Mutating an antibody Fv against a glyoxalase-like domain-containing protein

The target was a glyoxalase-like domain-containing protein from an Alphaproteobacteria bacterium.

Target sequence: MTTLPAIWLDHINLPARDPERLCAWYATKLGLRAQDNIAYAPGITIAFSRGEPLPAGNLLHFGLRAESRSAVETWAQHFGVGIAFDEAAYFSARITDPEGNLFEIYWDKR

Starting heavy and light chains, each numbered sequentially: VH: QVQLVQSGAEVKKPGSSVKVSCKASGGIFSKHSISWVRQAPGQGLEWMGGILLFRGLTNYAQKFQGRVTITADESTSTAYMELSSLRSEDTAVYYCARENLEIFGFDFWGQGTLVTVSS VL: DIVMTQSPDSLAVSLGERATINCKSSQSLLFLVQGKDGLAWYQQKPGQPPKLLIYWASDRASGVPDRFSGSGSGTDFTLTISSLQAEDVAVYYCQQSYKLPLTFGQGTKVEIK

Folding the sequences together gives this model.
């Protein structure tokens, strides 16, 4: 019996009709370094490939954890969105990028 | 322990090319990049460009665009910088440096390679 | 390109006294997701390659004496040597790591008075 080597989430790849523009949007809005359709900083790497966006209404998304509820509020204001989920143990803002991809910035009680 | 060992000093004529090697030992490259930084005599540090090792993606400072090529060979853990159309103002010490992408700092530097361009 | 400007260009300080070097960037270096500035400080002694002192504006690299400290945020940064030692004679460079191309300050030479 062989145990499997460790793996971890390294990056996600998003489809974009304009991957250069979408990469720049993420780099600016999240404060990441951009290079050749990759936006990155420690703990976050988002790649962008030329292709058709996912169909409208799809549920695919990723989550970025914030340190507190007030941090989620600050990020929501930064993106110009409201709070999507407001519970004692869970607090989130949902963001749609310029090409329709969904992500959230959230905090939960641990 | 990570070490960066560069190839030896070079004397070149104007119009020629130079290729400097940078061999890394003792490290994992998956979250790192190799950059090349030069220093003309009595001058400051000037970033020339770099390569993201996990994707082979390069970026060059505009000043060197079209004259510099940075490559890496993962099987030998060696990065290369080639500078073409050499001029006398390219006389400098050329450093390779590892950028640790977890801290965004150049945490290991090669010993430097003096390239002298003279007619 | 982000321009990095250091002041002063040179500094003479007596042994045991405080040395202060300023670095200013032409735009913010703040990685919003990290809440930290992409600013590093390097020491270069004569005849040697540069050595990393500080990353993330204020985090000391491994093996760097605690007399070296970094501070500042946004566009204004400071390297402080709290009690200058003879081995601290060097040129000091700030460097932004926020946006490609990566850029260095022009350097500050620190000497013993």
């Amino acid at each position: 019996m062989t145990t499997l080597p460790a793996i971890w989430l390294d990056h996600i790849n998003l489809p974009a009709r304009d991957p250069e523009r979408l990469c720049a949007w993420y780099a600016t809005k999240l404060g990441l370094r951009a290079q050749d359709n990759i936006a990155y900083a420690p703990g976050i790497t988002i790649a962008f490939s030329r292709g058709e966006p996912l169909p409208a209404g799809n549920l695919l998304h990723f989550g970025l954890r914030a340190e507190s509820r007030s941090a989620v509020e600050t990020w929501a204001q930064h993106f110009g969105v409201g709070i999507a989920f407001d519970e004692a143990a869970y607090f989130s803002a949902r963001i749609t990028d310029p090409e329709g991809n969904l992500f959230e910035i959230y905090w939960d009680k641990r | 322990q990570v070490q960066l060992v560069q190839s030896g000093a070079e004397v070149k004529k104007p119009g020629s090319s130079v290729k400097v090697s940078c061999k890394a030992s003792g490290g994992i490259f998956s979250k790192h990049s190799i950059s090349w930084v030069r220093q003309a005599p009595g001058q400051g540090l000037e970033w020339m460009g770099g390569i993201l090792l996990f994707r082979g993606l390069t970026n060059y400072a505009q000043k060197f665009q079209g004259r510099v090529t940075i490559t890496a060979d993962e099987s030998t853990s060696t990065a290369y910088m080639e500078l073409s159309s050499l001029r006398s103002e390219d006389t400098a010490v050329y450093y390779c440096a590892r950028e640790n992408l977890e801290i965004f700092g150049f945490d290991f530097w090669g010993q430097g390679t003096l390239v002298t361009v003279s007619s | 390109d982000i321009v990095m400007t250091q002041s002063p260009d040179s500094l003479a300080v007596s042994l045991g006294e405080r040395a202060t070097i300023n670095c200013k960037s032409s735009q913010s270096l703040l990685f919003l997701v990290q809440g930290k500035d992409g600013l590093a400080w390097y020491q270069q002694k004569p005849g040697q390659p540069p050595k990393l002192l500080i990353y993330w504006a204020s985090d000391r690299a491994s093996g760097v004496p605690d007399r070296f400290s970094g501070s500042g945020s946004g566009t204004d940064f400071t390297l402080t040597i709290s009690s200058l030692q003879a081995e601290d004679v060097a040129v000091y460079y700030c460097q932004q790591s926020y946006k490609l191309p990566l850029t260095f300050g022009q350097g500050t030479k620190v000497e013993i008075k």

All structures and binding effects here are model predictions, and experiments might show something different.

Round 1. Following heavy L101I and E102Y, made together in CDR-H3, the binder was predicted to bind far less tightly than the starting design, which was kept. Heavy Leu101 had grazed the target's Arg33, Tyr40 and Pro42, whereas isoleucine reached only Pro42. Position 102 brushed Pro42 as either glutamate or tyrosine. Elsewhere, light Phe31 lost its packing against target Arg33, and light Val33 lost target Trp75. The pair may have disturbed the neighbouring loops, but neither mutation could be blamed alone.

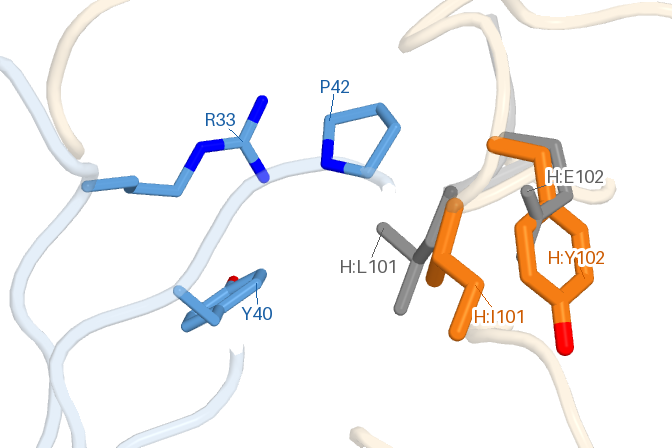
Heavy L101I and E102Y near target Arg33, Tyr40 and Pro42, with old side chains gray, new ones orange and target residues blue. The close-ups each come from a single predicted structure, whose polar contacts are dashed; the text goes by what most predictions agree on, which may be fewer bonds.

Round 2. According to the structural model, light Y98R in CDR-L3 increased binding, and it was carried forward. The tyrosine had rested against target Gly31. Arginine kept that contact and added a hydrogen bond to the backbone of target Leu32, while light Leu32 gained a backbone-to-backbone hydrogen bond with Gly31. Light Leu32 and Val33 lost their packing against target Trp75, and Val33 also lost target Leu30. A long hydrogen-bond donor suits exposed loop backbone, and the new bonds apparently outweighed the lost packing.

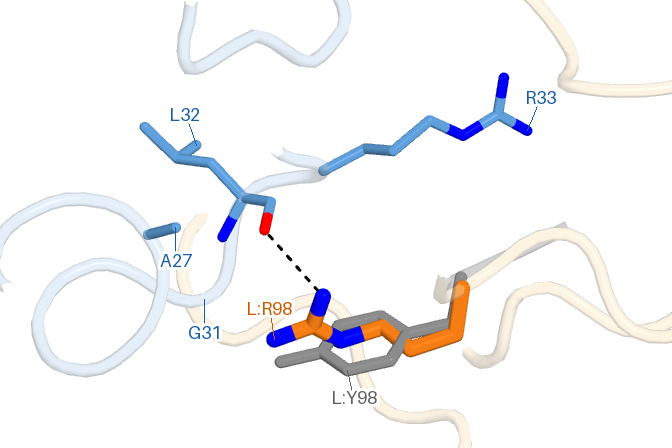
Light Y98R with target Ala27, Gly31, Leu32 and Arg33.

Round 3. Bearing heavy R55F in CDR-H2, the binder was expected to bind less strongly than the best design so far, and the mutation was dropped. Arginine had lain against target Ile38, and phenylalanine kept this contact while also reaching His11 and Thr45. The contacts did not explain the decline, but they showed that touching more of the target need not improve a design.

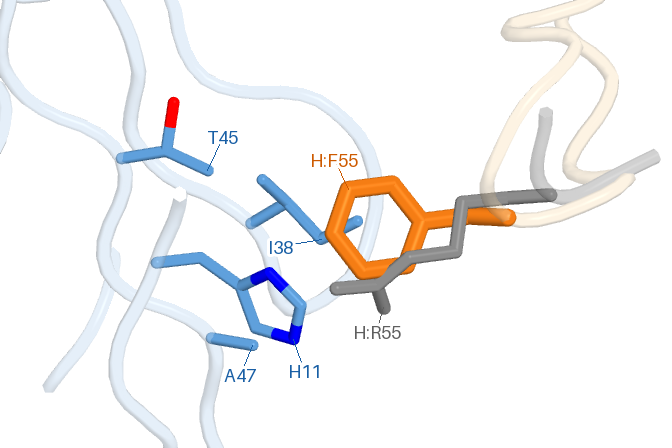
Heavy R55F with target His11, Ile38, Thr45 and Ala47.

Round 4. For light S97G in CDR-L3, the predicted change in binding was essentially none, so serine stayed. Both residues hydrogen-bonded to target Arg33 through their own backbone, which probably made the side chain dispensable. Light Val33 regained its packing against target Leu30 and Trp75, and heavy Leu52 lost its packing against target Tyr40, with no evident net effect.

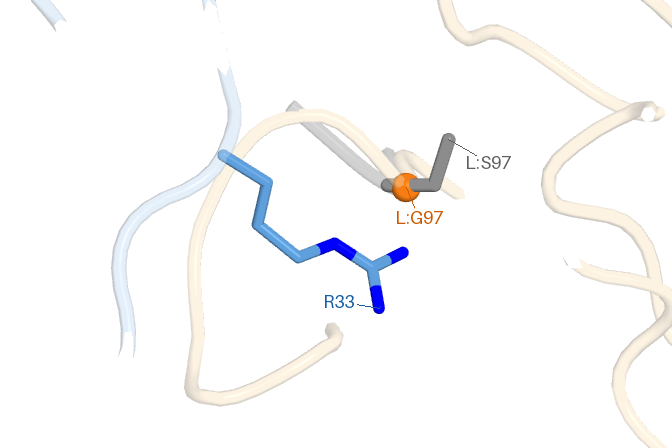
Light S97G with target Arg33.

Round 5. The light L102Y variant, altered in CDR-L3, was predicted to bind far worse and was set aside. Leucine had only skimmed target Arg33, whereas tyrosine packed against it and formed a hydrogen bond. Light Leu32 and Val33 also recovered some packing. However, light Leu100 lost its contact with Arg33, and the backbone hydrogen bonds from heavy Leu57 to target Gln35 and from light Leu32 to target Gly31 disappeared. The larger ring may have made its own bond at the cost of the surrounding fit.

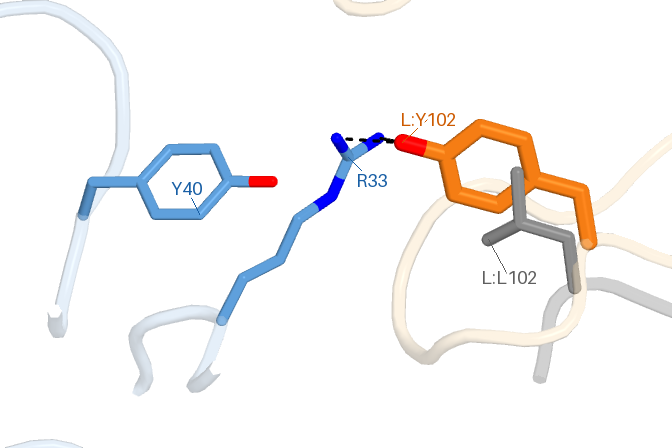
Light L102Y with target Arg33 and Tyr40.

Round 6. Light Q34I was made in CDR-L1, and the computed outcome was an improvement, so it joined Y98R in the best design so far. Glutamine had packed against target Pro42 and hydrogen-bonded to its backbone. Isoleucine gave up that bond and made only slight contact with the proline, so the contacts did not account for the gain. One possibility is that a nonpolar side chain was cheaper to remove from water beside the proline ring.

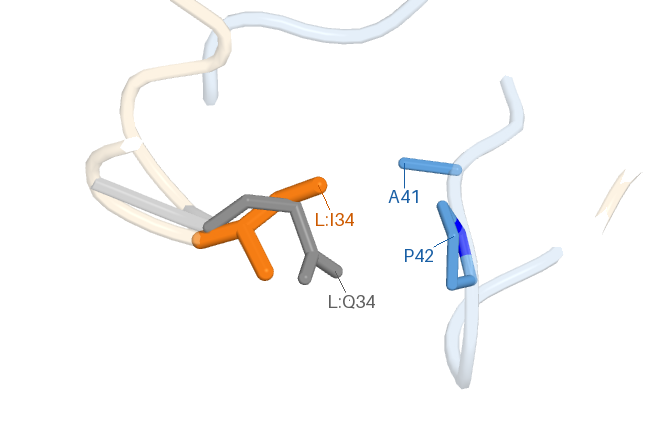
Light Q34I with target Ala41 and Pro42.

Round 7. With heavy F104R in CDR-H3, the modelled binder held the target far less tightly than the best design so far, and phenylalanine was retained. Its ring had spread across the target's Arg33, Tyr40, Ala41 and Pro42. Arginine kept only the packing against Tyr40 and brought a positive charge close to that of Arg33. Losing the broad aromatic contact was a likely cause, with repulsion perhaps adding to the cost.

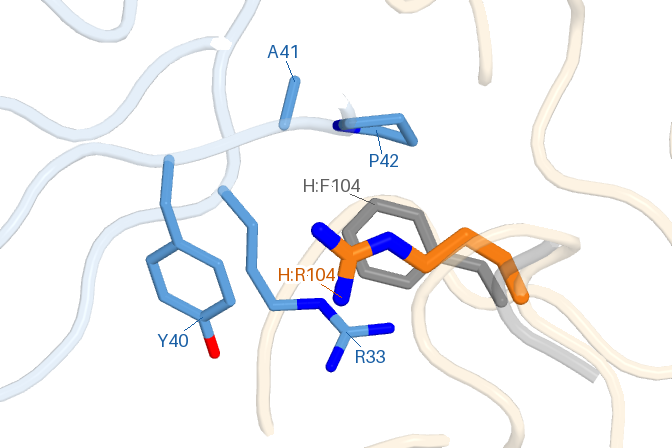
Heavy F104R with target Arg33, Tyr40, Ala41 and Pro42.

Round 8. In the model, heavy F54M in CDR-H2 left binding about the same, and it was not adopted. Phenylalanine had made no consistent contact with the target, and methionine merely grazed target Asp10. The position seemed too peripheral for an exchange of nonpolar side chains to matter.

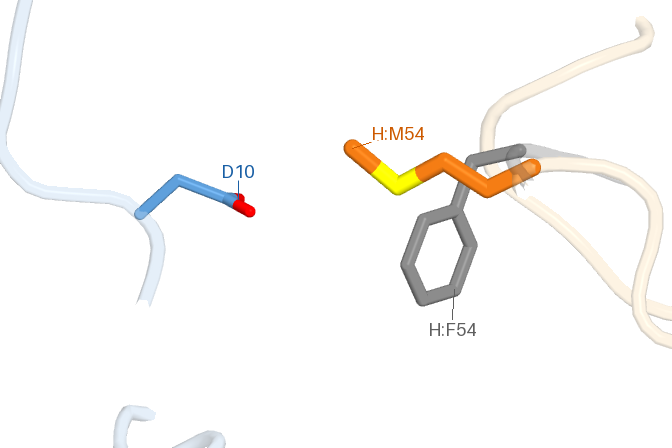
Heavy F54M with target Asp10.

Round 9. Carrying light V33I in CDR-L1, the binder had roughly unchanged predicted strength, so valine stayed. Both residues made a backbone-to-backbone hydrogen bond with target Leu30. Valine had packed against target Leu32, and isoleucine extended this to Leu30 and Ile44. Meanwhile, light Leu32 lost its backbone bond with target Gly31. The gain and loss may have cancelled, or side-chain bulk may have mattered little here.

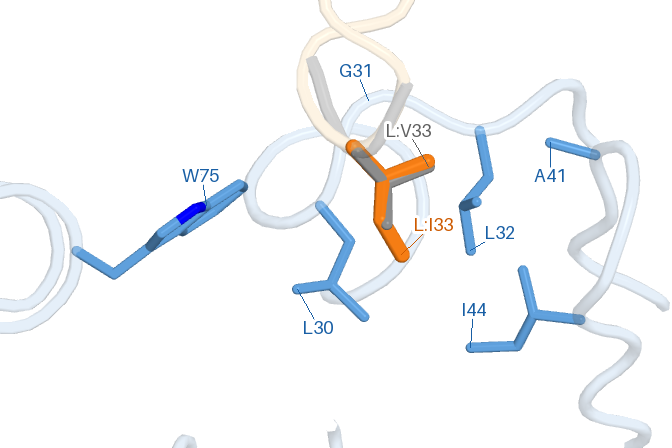
Light V33I with target Leu30, Gly31, Leu32, Ala41, Ile44 and Trp75.

Round 10. Heavy L52H in CDR-H2 produced no clear change in computed binding and was not kept. By this stage, leucine made only glancing contact with the target's Gln35 and Tyr40, and histidine made no lasting contact at all. There was apparently little to lose at this position.

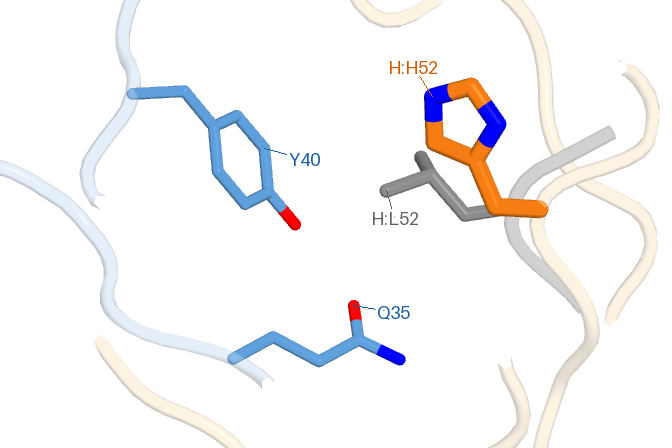
Heavy L52H with target Gln35 and Tyr40.

Round 11. The heavy E99Y variant, altered in CDR-H3, was expected to bind far worse than the best design so far and was discarded. Glutamate had formed a salt bridge with target Arg33. With tyrosine, the binder could not be placed reliably on the target, so no new contacts could be described. A bulky, neutral ring cannot balance an arginine's charge, which suggested that the salt bridge helped anchor the complex.

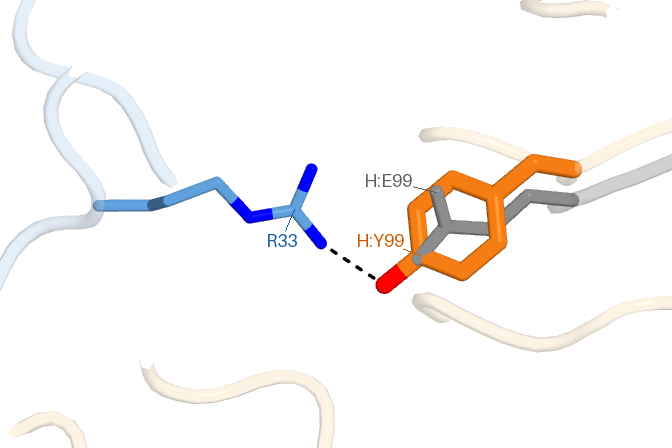
Heavy E99Y with target Arg33.

Round 12. Light L32K and V33A were made together in CDR-L1, and the predicted result was improved binding, so both were carried forward. Light Leu32 had packed against the target's Leu30 and Gly31. Lysine lost the Leu30 contact, kept the packing and backbone bond with Gly31, and added a hydrogen bond to the backbone of target Thr28. At light position 33, alanine preserved the backbone bond with Leu30 and packed against that residue instead of target Leu32. Thr28 lies near the end of a helix, where exposed carbonyls can suit a positive donor. That may have helped, although neither mutation was tested alone.

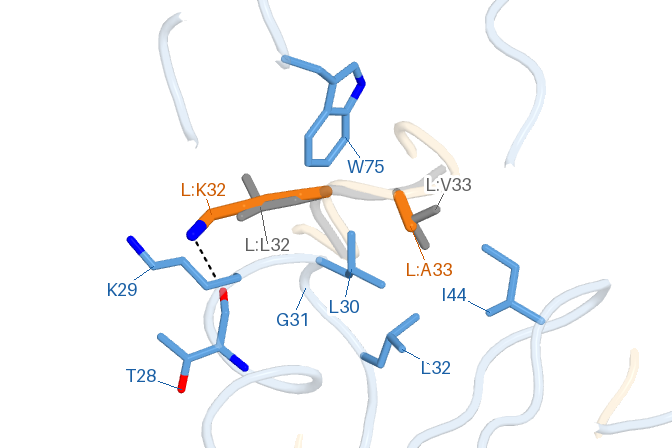
Light L32K and V33A with target Thr28, Lys29, Leu30, Gly31, Leu32, Ile44 and Trp75.

Round 13. After heavy T58V in CDR-H2, the binder was predicted to bind about as tightly as the best design so far, and threonine stayed. These similarly shaped residues both just brushed the target's Gln35 and Asp36. The threonine hydroxyl therefore seemed to contribute little.

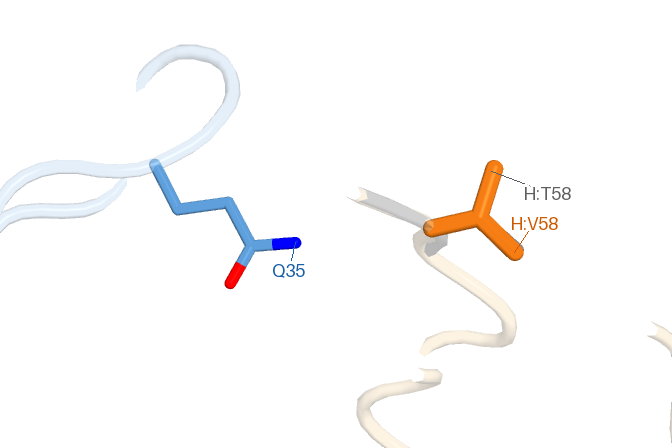
Heavy T58V with target Gln35.

Round 14. According to the model, light I34V in CDR-L1 left binding essentially unaffected, and isoleucine was kept. In the best design so far, isoleucine now packed against the target's Ala41 and Pro42, while the shorter valine only skimmed them. Elsewhere, heavy Leu52 gained packing against target Tyr40, and light Lys32 against target His78. Either branched nonpolar residue appeared acceptable here.

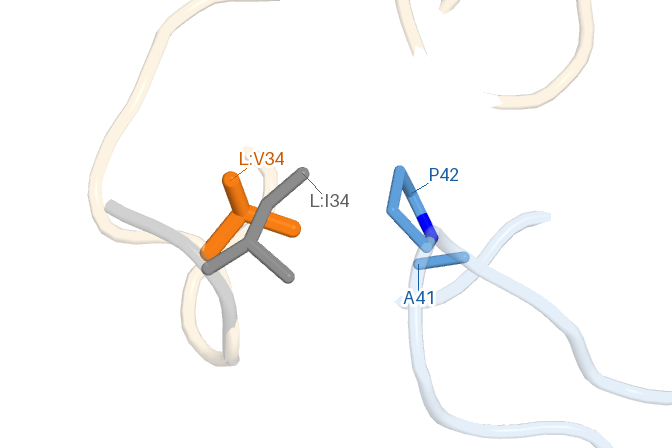
Light I34V with target Ala41 and Pro42.

Round 15. Bearing heavy K31L in CDR-H1 and heavy F104Q in CDR-H3, the binder was predicted to bind far less strongly, and neither mutation was kept. Lys31 had been in marginal contact with target Trp8, and leucine made no steady contact. Glutamine at 104 hydrogen-bonded to target Arg33 but lost the ring's packing against Arg33, Tyr40, Ala41 and Pro42. The mutations were not separated, but the result agreed with round 7 in suggesting that a polar side chain could not replace this aromatic surface.

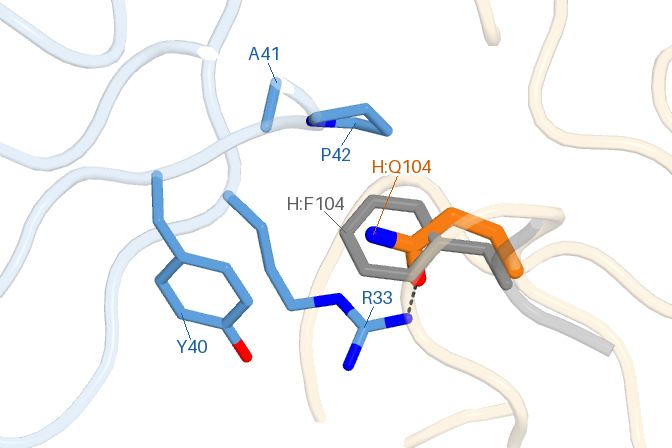
Heavy F104Q with target Arg33, Tyr40, Ala41 and Pro42.

Round 16. For heavy L101A in CDR-H3, the computed change in binding was negligible, so leucine stayed. Its faint contacts with the target's Arg33, Tyr40 and Pro42 shrank to Pro42 alone, while heavy Thr58 gained a backbone hydrogen bond to target Gln35. Isoleucine had lost the same contacts in round 1, so their loss probably did not explain that decline. Its cause could have been E102Y, the branching of isoleucine, or the combination.

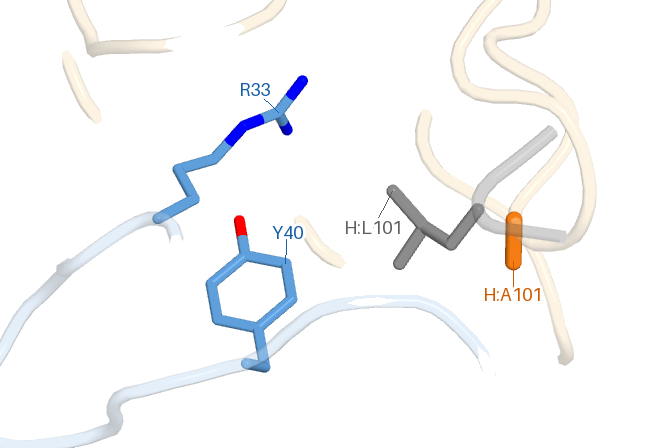
Heavy L101A with target Arg33 and Tyr40.

The best design overall came from round 12 and carried light L32K, V33A, Q34I and Y98R, with the heavy chain unchanged. It was predicted to bind far better than the starting design, and its interface was modelled with confidence.

Final sequences: VH: QVQLVQSGAEVKKPGSSVKVSCKASGGIFSKHSISWVRQAPGQGLEWMGGILLFRGLTNYAQKFQGRVTITADESTSTAYMELSSLRSEDTAVYYCARENLEIFGFDFWGQGTLVTVSS VL: DIVMTQSPDSLAVSLGERATINCKSSQSLLFKAIGKDGLAWYQQKPGQPPKLLIYWASDRASGVPDRFSGSGSGTDFTLTISSLQAEDVAVYYCQQSRKLPLTFGQGTKVEIK

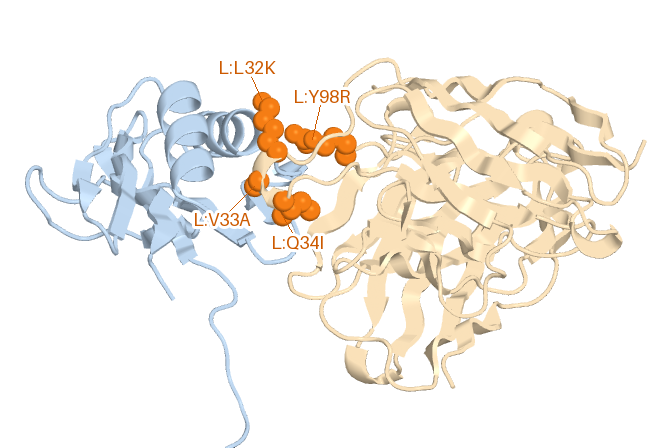
The whole final complex, with the target pale blue, the binder pale orange and side chains that differ from the start shown as orange spheres.

The predictions favored a binder built around target Arg33, with an acidic partner at heavy Glu99 and an aromatic ring at heavy Phe104 that also covered Tyr40, Ala41 and Pro42. Light Phe31 and Leu100 packed against the same arginine, and light Ser97 bonded to it through the backbone. Light Trp56 against target Pro42 and heavy Leu57 against target Asp36 and Ile38 also belonged to the interface, though neither was varied.

Along the target backbone from Thr28 to Leu32, the predictions favored long, positive hydrogen-bond donors: arginine at light 98 and, together with alanine at light 33, lysine at light 32. Beside target Ala41 and Pro42, they favored isoleucine or valine at light 34. Heavy 52, 54 and 58 tolerated the substitutions tried, as did light 97 with glycine and heavy 101 with alanine.

The changes to avoid, by these predictions, were giving up the heavy Glu99 salt bridge, putting a polar or positive residue at heavy 104, placing tyrosine at light 102 or phenylalanine at heavy 55, and combining heavy L101I with E102Y. New contacts did not reliably help, particularly when they came at the expense of established ones.